# Editing a helical minibinder against an acetyltransferase

This site on an acetyltransferase poses a mixed chemical problem: small hydrophobic patches lie among glutamates and polar amides. A binder has to cover the greasy parts while giving the polar groups something in return for the water they lose. Ours is a 78-residue minibinder that meets the site with two helices. Every structure and outcome here is computed, and none has been measured.

Target sequence: MIRQAQPEDQDALMKLWLPSTIAAHPFVPETYWHESAALVRDTYLPQAISWIYQGQDDIYGFISILNEQLIGALFVRQNYFGQNIGQALMQHAQAQYPALTLEVYQKNQRAYHFYRKQGFTVTERTYNEETQNVILTMQWLYDQYSEKNN

Starting binder: MSSQKRRLARFIIRQARSIIRQLAFLIRQLAEAERRGDERARRRILRRIRRQMRQLRRVMNQLYAVLLGDGDYYEQLR

Predicted complex (target, then binder):
């Protein structure tokens, strides 16, 4: 079941986000993510609209969207990989917005291939000096996806 | 500039870039709606454009405060 996150969910989202982003980014020092946690908790999540895939006893995943188009986070708890939870969260976002954009590290190949399967295409490549890694900007457009399927 | 300040600025810039991309897309959709005479779509798209422009202004003000106005802001408050 997908539900909108409420302020009381913030701690649970942080507890899912931090270990998940560290695991997804072994090529980035862990300290980068720990040092970014305050920004995510205090600035990013309060400005975002987040949607939670709620399981029986636990949050299985979430997607966070800024400014009606920017996906800043999409994470699924590792135990629930392969159950289409990421796809369900992405489809929920794609039903609400006519265009979406995101950033993904090039070396995070699992996430990159997932976004390709969801209809995103690369529009830009940039180098992040702090992490010394290439970041891909990817975009999805409803008209583009609809035309391709028609 | 501290690493925390740099990361905040990068986050703000990321938002601004996404808003500008969205505006470019919405302008294309607006032209299409006008071409086909779809007044309901035109009004809906214009409302979304207005929201995005307000968000862009907010984000740019935040960037100014982080990069150029932080010390002046705190001095004025104290």

Each design is built on and compared with the best one so far, which I call the template. Edits are always on the binder, and target residues are marked as such.

## R7M/Q22S/R51N

On helix 1, R7 forms salt bridges with target E35 and E130 and hydrogen-bonds to the backbone of target Y32, while Q22 rests against target Q69. On helix 2, R51 pairs with target E68. The verdict on R7M/Q22S/R51N is reduced predicted binding.

M7 lies against target E35 and S36, S22 still meets target Q69, and N51 only grazes target E68. Lost charge pairing is the likely cost, though the edits cannot be separated. The starting binder remains the template.

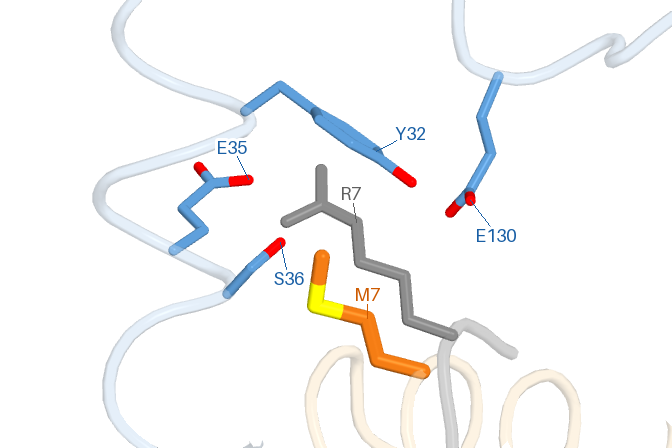
R7M beside target Y32, E35, S36 and E130, with the old side chain gray, the new one orange and target residues blue. Throughout, dashed lines are the polar contacts of just the one model drawn; only those that persist from model to model count as bonds in the text.

## F11K/Q22H/Q55S

F11, on helix 1, sits against target L39, T43, Y44 and L66. Q22 contacts target Q69, and Q55 on helix 2 brushes target N67. Once these edits are introduced, the binder is predicted to become far weaker.

No reliable bound arrangement emerges, and the edits are dropped. My main suspect is the lysine, because burying a charge against a largely hydrophobic patch is expensive.

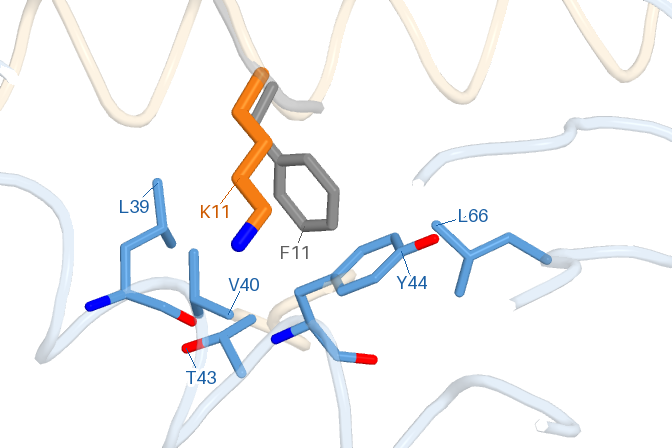
F11K laid onto the template's pose, near target L39, T43, Y44 and L66.

## I19V/Q52V

I19 on helix 1 leans on target N67. From helix 2, Q52 hydrogen-bonds to that residue's backbone and to target Q69. I19V/Q52V renders the binder far less potent in predicted binding.

The complex is too uncertain to read contacts from. Valine shortens both side chains, cannot replace glutamine's hydrogen bonds and is a mediocre helix former, any of which could matter. The template stands.

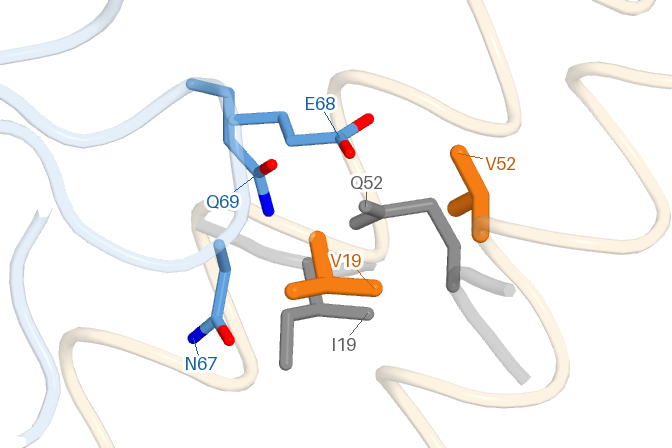
I19V and Q52V with target N67, E68 and Q69.

## R10H/R14V/Q15T

Along helix 1, R10 skims target N128. R14 contacts target L70, pairs with target E103 and hydrogen-bonds to the backbone of target I71. Q15 touches target L66 and hydrogen-bonds to target N67. The computed call on this design: worse.

V14 keeps contact with target L70 and E103, but H10 and T15 hardly reach the surface. The combined loss of polar interactions may be responsible, and the set is discarded.

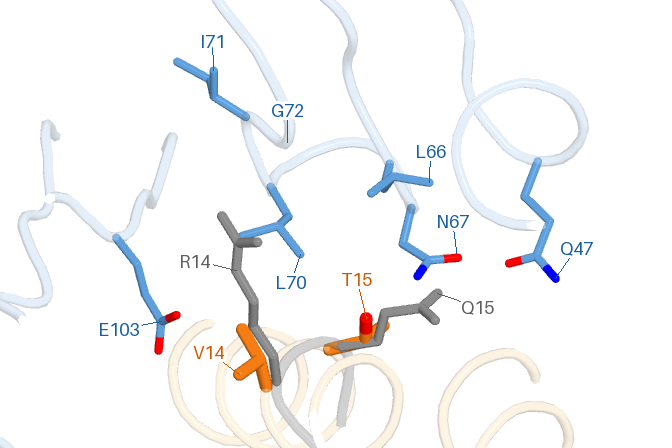
R14V and Q15T among target L66, N67, L70, I71 and E103.

## R7Q

This edit changes only the arginine that links helix 1 to target Y32, E35 and E130. The verdict on R7Q is reduced binding in the prediction.

Q7 makes only glancing contact with target E35, S36 and L39, and farther away binder R48 loses its salt bridge to target E68. Like methionine, glutamine is neutral, which suggests that this acidic spot favors a long, positive side chain. R7 stays.

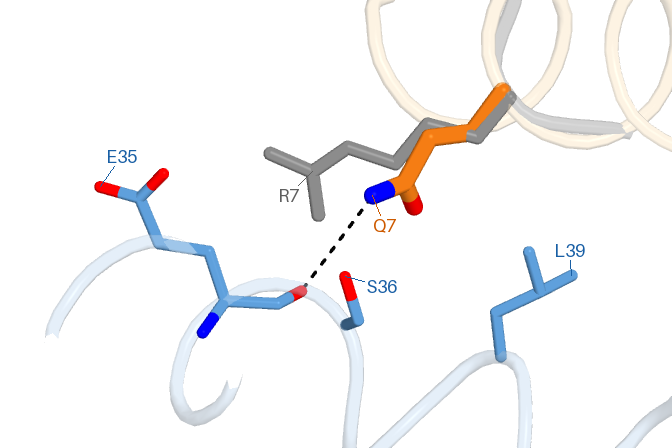
R7Q near target E35, S36 and L39, with the old binder laid onto the new pose.

## R14V/R17K

R14 engages target L70, I71 and E103, and a turn along helix 1, R17 pairs with target E124. With R14V/R17K in place, the binder is expected to bind more tightly.

V14 lies against target L70 and E103, and K17 preserves the salt bridge. Binder S18 gains contact with target T101, while binder Q15 loses target L66. A compact hydrophobic residue may suit the neighboring leucine, though neither edit is isolated. Since V14 also appeared in R10H/R14V/Q15T, its companions evidently matter. This design becomes the template.

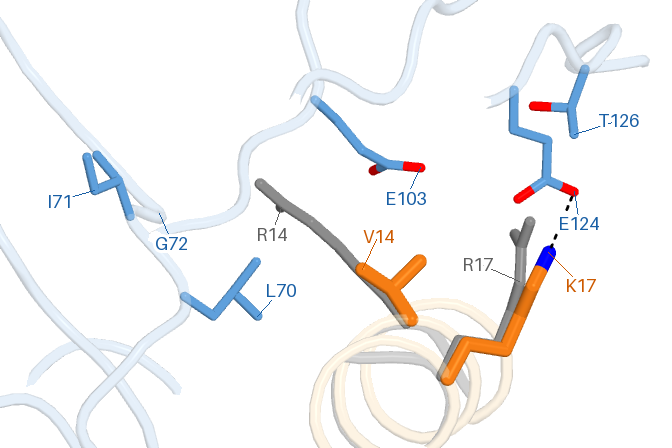
R14V and R17K with target L70, I71, E103 and E124.

## R51K/R58K

On helix 2, R51 forms a salt bridge with target E68, and R58 hydrogen-bonds to target Q47 and N67. R51K/R58K leaves the modelled binder about as potent as before.

K51 keeps the salt bridge. K58 has no lasting contact, but binder Q55 picks up a hydrogen bond to target N67, which may compensate. Neither edit is carried forward.

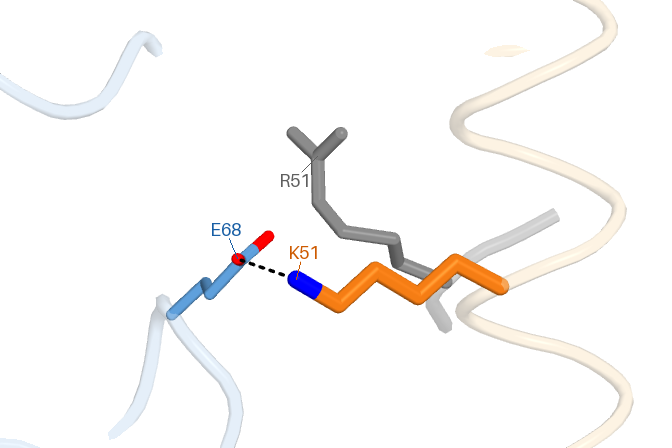
R51K next to target E68.

## R10S/F25R

In the current template, R10 pairs with target E103. Farther along helix 1, F25 covers target P98, A99 and L141. The predicted call on R10S/F25R: worse.

S10 loses hold of the target, and R25 retains target A99 and L141 but not P98. Removing a salt bridge and placing a charge on a nonpolar patch could both contribute, and neither edit is kept.

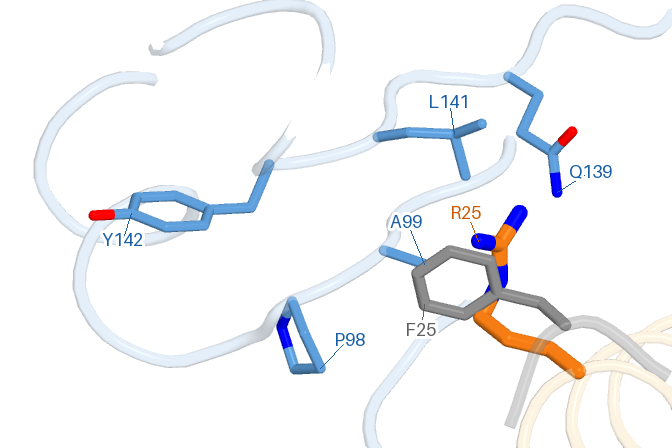
F25R with target P98, A99 and L141.

## R48Q/Q52R

On helix 2, R48 pairs with target E68 and lies against target P98, while Q52 hydrogen-bonds to the backbone of target N67. The verdict on this pair is reduced computed binding.

Q48 makes no stable contact, and R52 now pairs with target E68. Relocating the salt bridge apparently does not repay the lost backbone bond and proline contact. The template is unchanged.

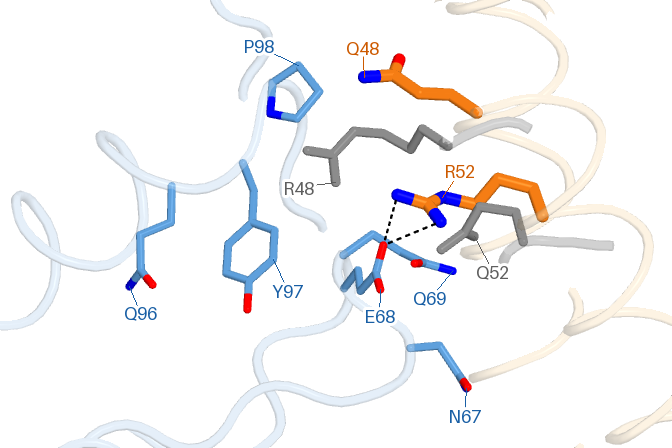
Q52R and R48Q around target N67, E68 and P98.

## F25M

Here methionine replaces the ring that covers target P98, A99 and L141. Once F25M is introduced, predicted binding is neither clearly tighter nor clearly weaker.

M25 contacts only target A99. A flexible nonpolar side chain seems adequate despite the reduced coverage, but with no gain, F25 stays.

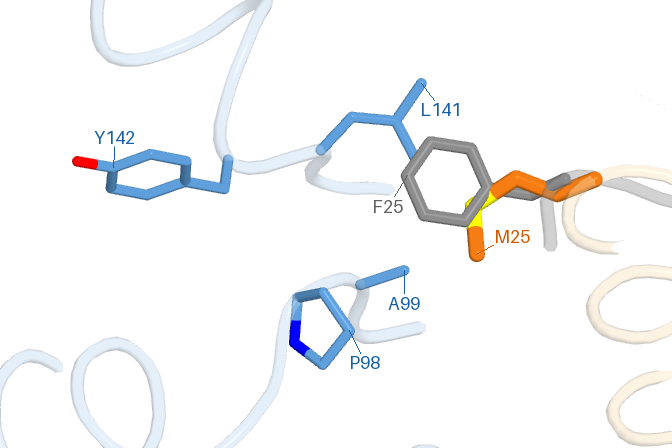
F25M beside target P98, A99, L141 and Y142.

## F11Q/S18E

F11 nestles against target T43, Y44 and L66. S18, midway along helix 1, hydrogen-bonds to target Q69 and touches target L70 and T101. F11Q/S18E renders the binder much less potent in the prediction.

There is no trustworthy placement of the binder. Glutamine probably covers the hydrophobic patch poorly, and glutamate may be too large and too charged for serine's space. Both are dropped.

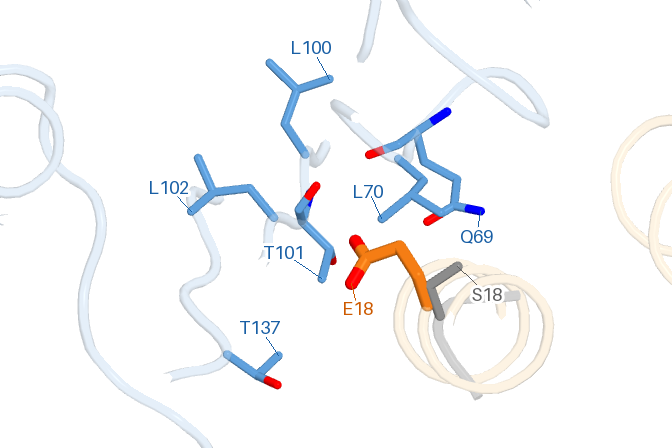
S18E laid onto the template's pose, near target Q69, L70 and T101.

## R6K/R10L/I19K

On helix 1, R6 pairs with target E130, R10 pairs with target E103, and I19 touches target N67. The computed call on these edits: far worse.

The prediction settles on no dependable complex. Leucine cannot form a salt bridge, and K19 adds charge where a nonpolar group sat, but the blame cannot be assigned. The template holds.

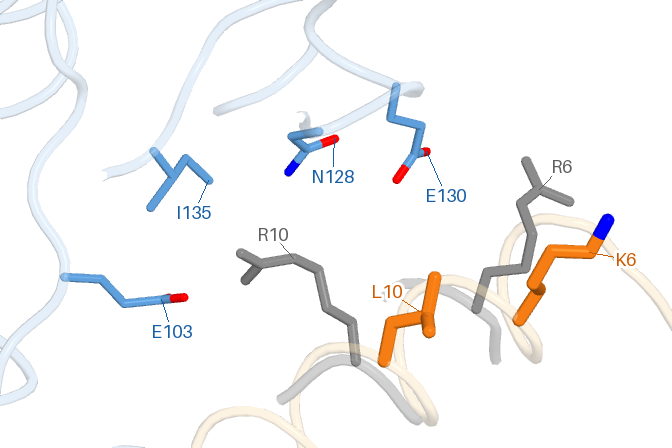
R10L and R6K laid onto the template's pose, near target E103, N128 and E130.

## R21W/A41R/R51Y

R21 on helix 1 pairs with target E124 and touches target Q139. On helix 2, A41 has no regular partner, and R51 pairs with target E68. The verdict on R21W/A41R/R51Y is improved predicted binding.

R41 hydrogen-bonds to target Q144 and contacts target Y145, which binder R36 now also reaches. Y51 lies across target N67 and E68, whereas W21 only brushes target T101 and Q139. The extended interface plausibly outweighs the lost salt bridges, though no single edit can claim the gain. All three enter the template.

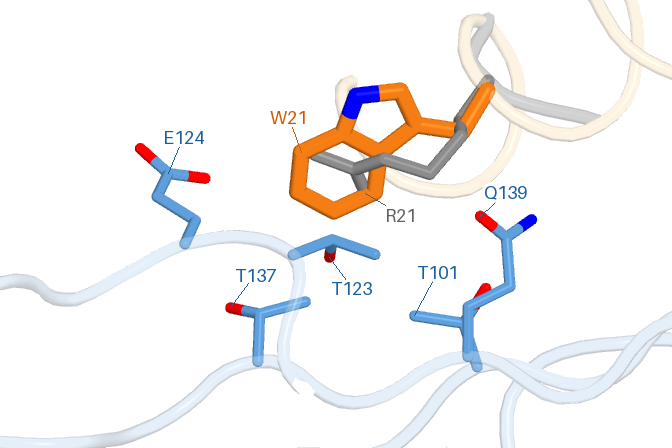
R21W among target T101, E124 and Q139.

## F11K/S18T/E32S

F11 contacts target T43, Y44 and L66, and S18 meets target Q69 and T101. Late in helix 1, E32 rests on target Y145. Once these edits are made, the modelled binder becomes much weaker.

The binder shifts position. K11 leaves the hydrophobic patch to pair with target E103, T18 hydrogen-bonds to target T101, and S32 disengages. Losing the aromatic anchor is a likely cause, and the new polar bonds do not rescue the design, so it is set aside.

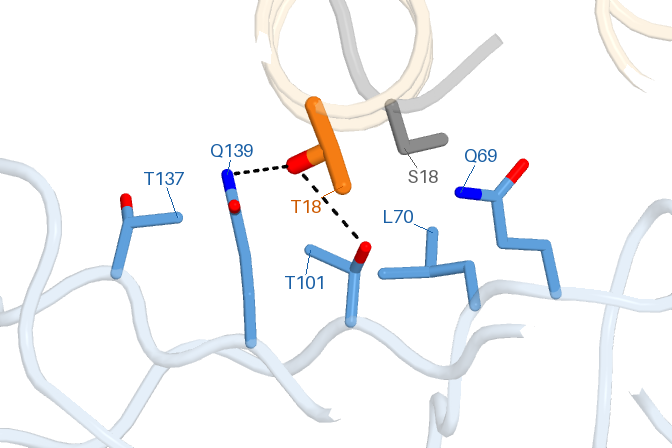
S18T with target Q69, L70 and T101.

## E32D/R44W

E32 touches target Y145, while R44 on helix 2 only just reaches target Q144. E32D/R44W renders the binder neither appreciably more nor less potent, as predicted.

The shorter D32 loses its contact, and W44 settles against target P98. The two changes may cancel, or both may matter little. The template stays as it is.

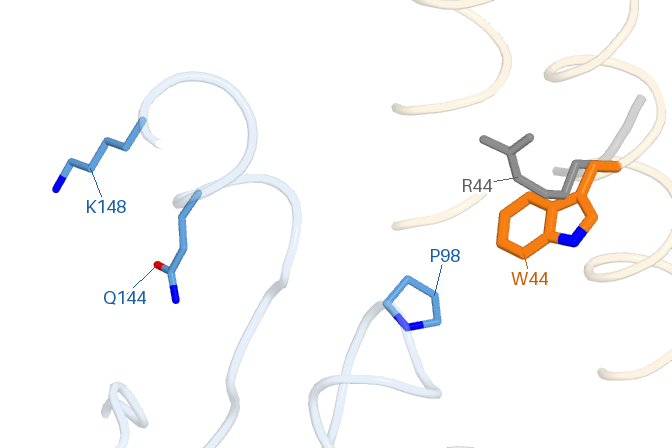
R44W near target P98, Q144 and K148.

## I45Y

I45 sits on helix 2 without any consistent target contact. The predicted call on I45Y: better.

Y45 merely grazes target Q144, so the contacts do not explain the gain. As the only change, however, the tyrosine gets the credit and joins the template.

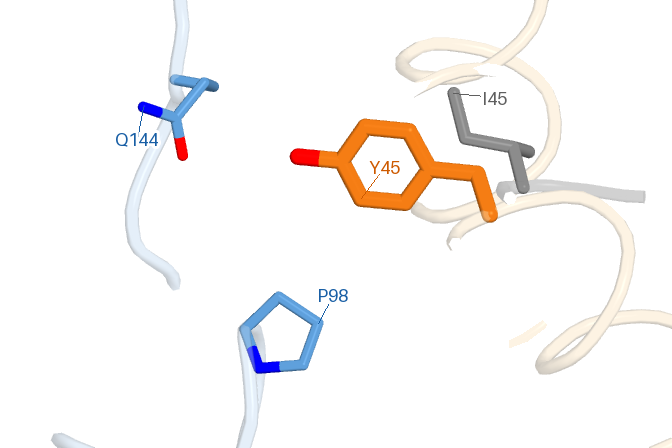
I45Y with target P98 and Q144.

## I19T/F25Y/E32V

On helix 1, I19 now only skims target N67 and Q69, F25 covers target P98, A99 and L141, and E32 meets target Y145. The verdict on this set is reduced predicted binding.

T19 hydrogen-bonds to target Q69, and Y25 keeps the ring's contacts while bonding to the backbone of target D143. V32 scarcely reaches target Y145, and binder R41 no longer lies against target Q144. The new hydrogen bonds may not repay their desolvation cost and the looser fit at this end. The edits are not kept.

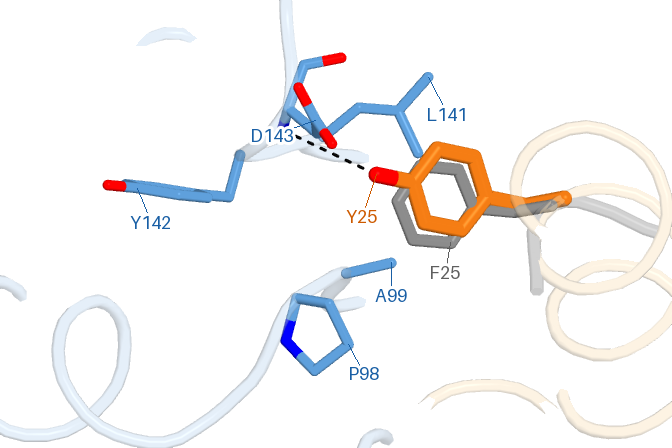
F25Y beside target P98, A99, L141 and D143.

## The resulting binder

The best design is the one produced by I45Y. It carries R14V/R17K/R21W/A41R/I45Y/R51Y, has a confidently modelled interface and is predicted to bind far better than the start.

Final sequence: MSSQKRRLARFIIVQAKSIIWQLAFLIRQLAEAERRGDERRRRRYLRRIRYQMRQLRRVMNQLYAVLLGDGDYYEQLR

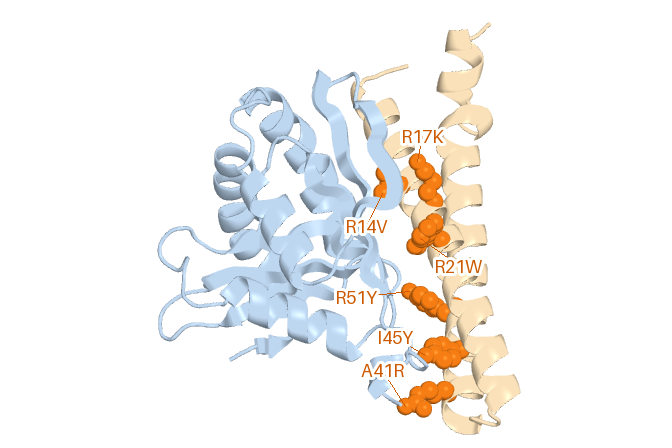
The final complex, with the target pale blue, the binder pale orange and side chains that differ from the start as orange spheres.

## What this target wants

The predictions favor positive side chains facing the target's glutamates. Binder R7, at target E35 and E130, has the cleanest evidence. Binder R6, R10, K17 and R48 pair with target E130, E103, E124 and E68, respectively. Not every salt bridge is needed, since the favored combinations put compact V14 against target L70, aromatic W21 against target Q139 and aromatic Y51 against target N67 and E68.

They also favor nonpolar cover for the hydrophobic patches. Every design that replaces binder F11, at target T43, Y44 and L66, fares far worse, although it never changes alone. Binder position 25 accepts either phenylalanine or methionine.

Around target N67 and Q69, the best design retains the binder's neutral amides Q15, Q22 and Q52, its small S18 and its nonpolar I19. Near target Q144, the predictions favor tyrosine at binder position 45 and, as part of a combination, arginine at 41.

They argue against neutralizing binder R7, and against combinations that make position 11 polar or replace R10, S18, I19 or Q52. An added hydrogen bond or salt bridge is not enough reason to expect tighter binding, so always check what the edit gives up.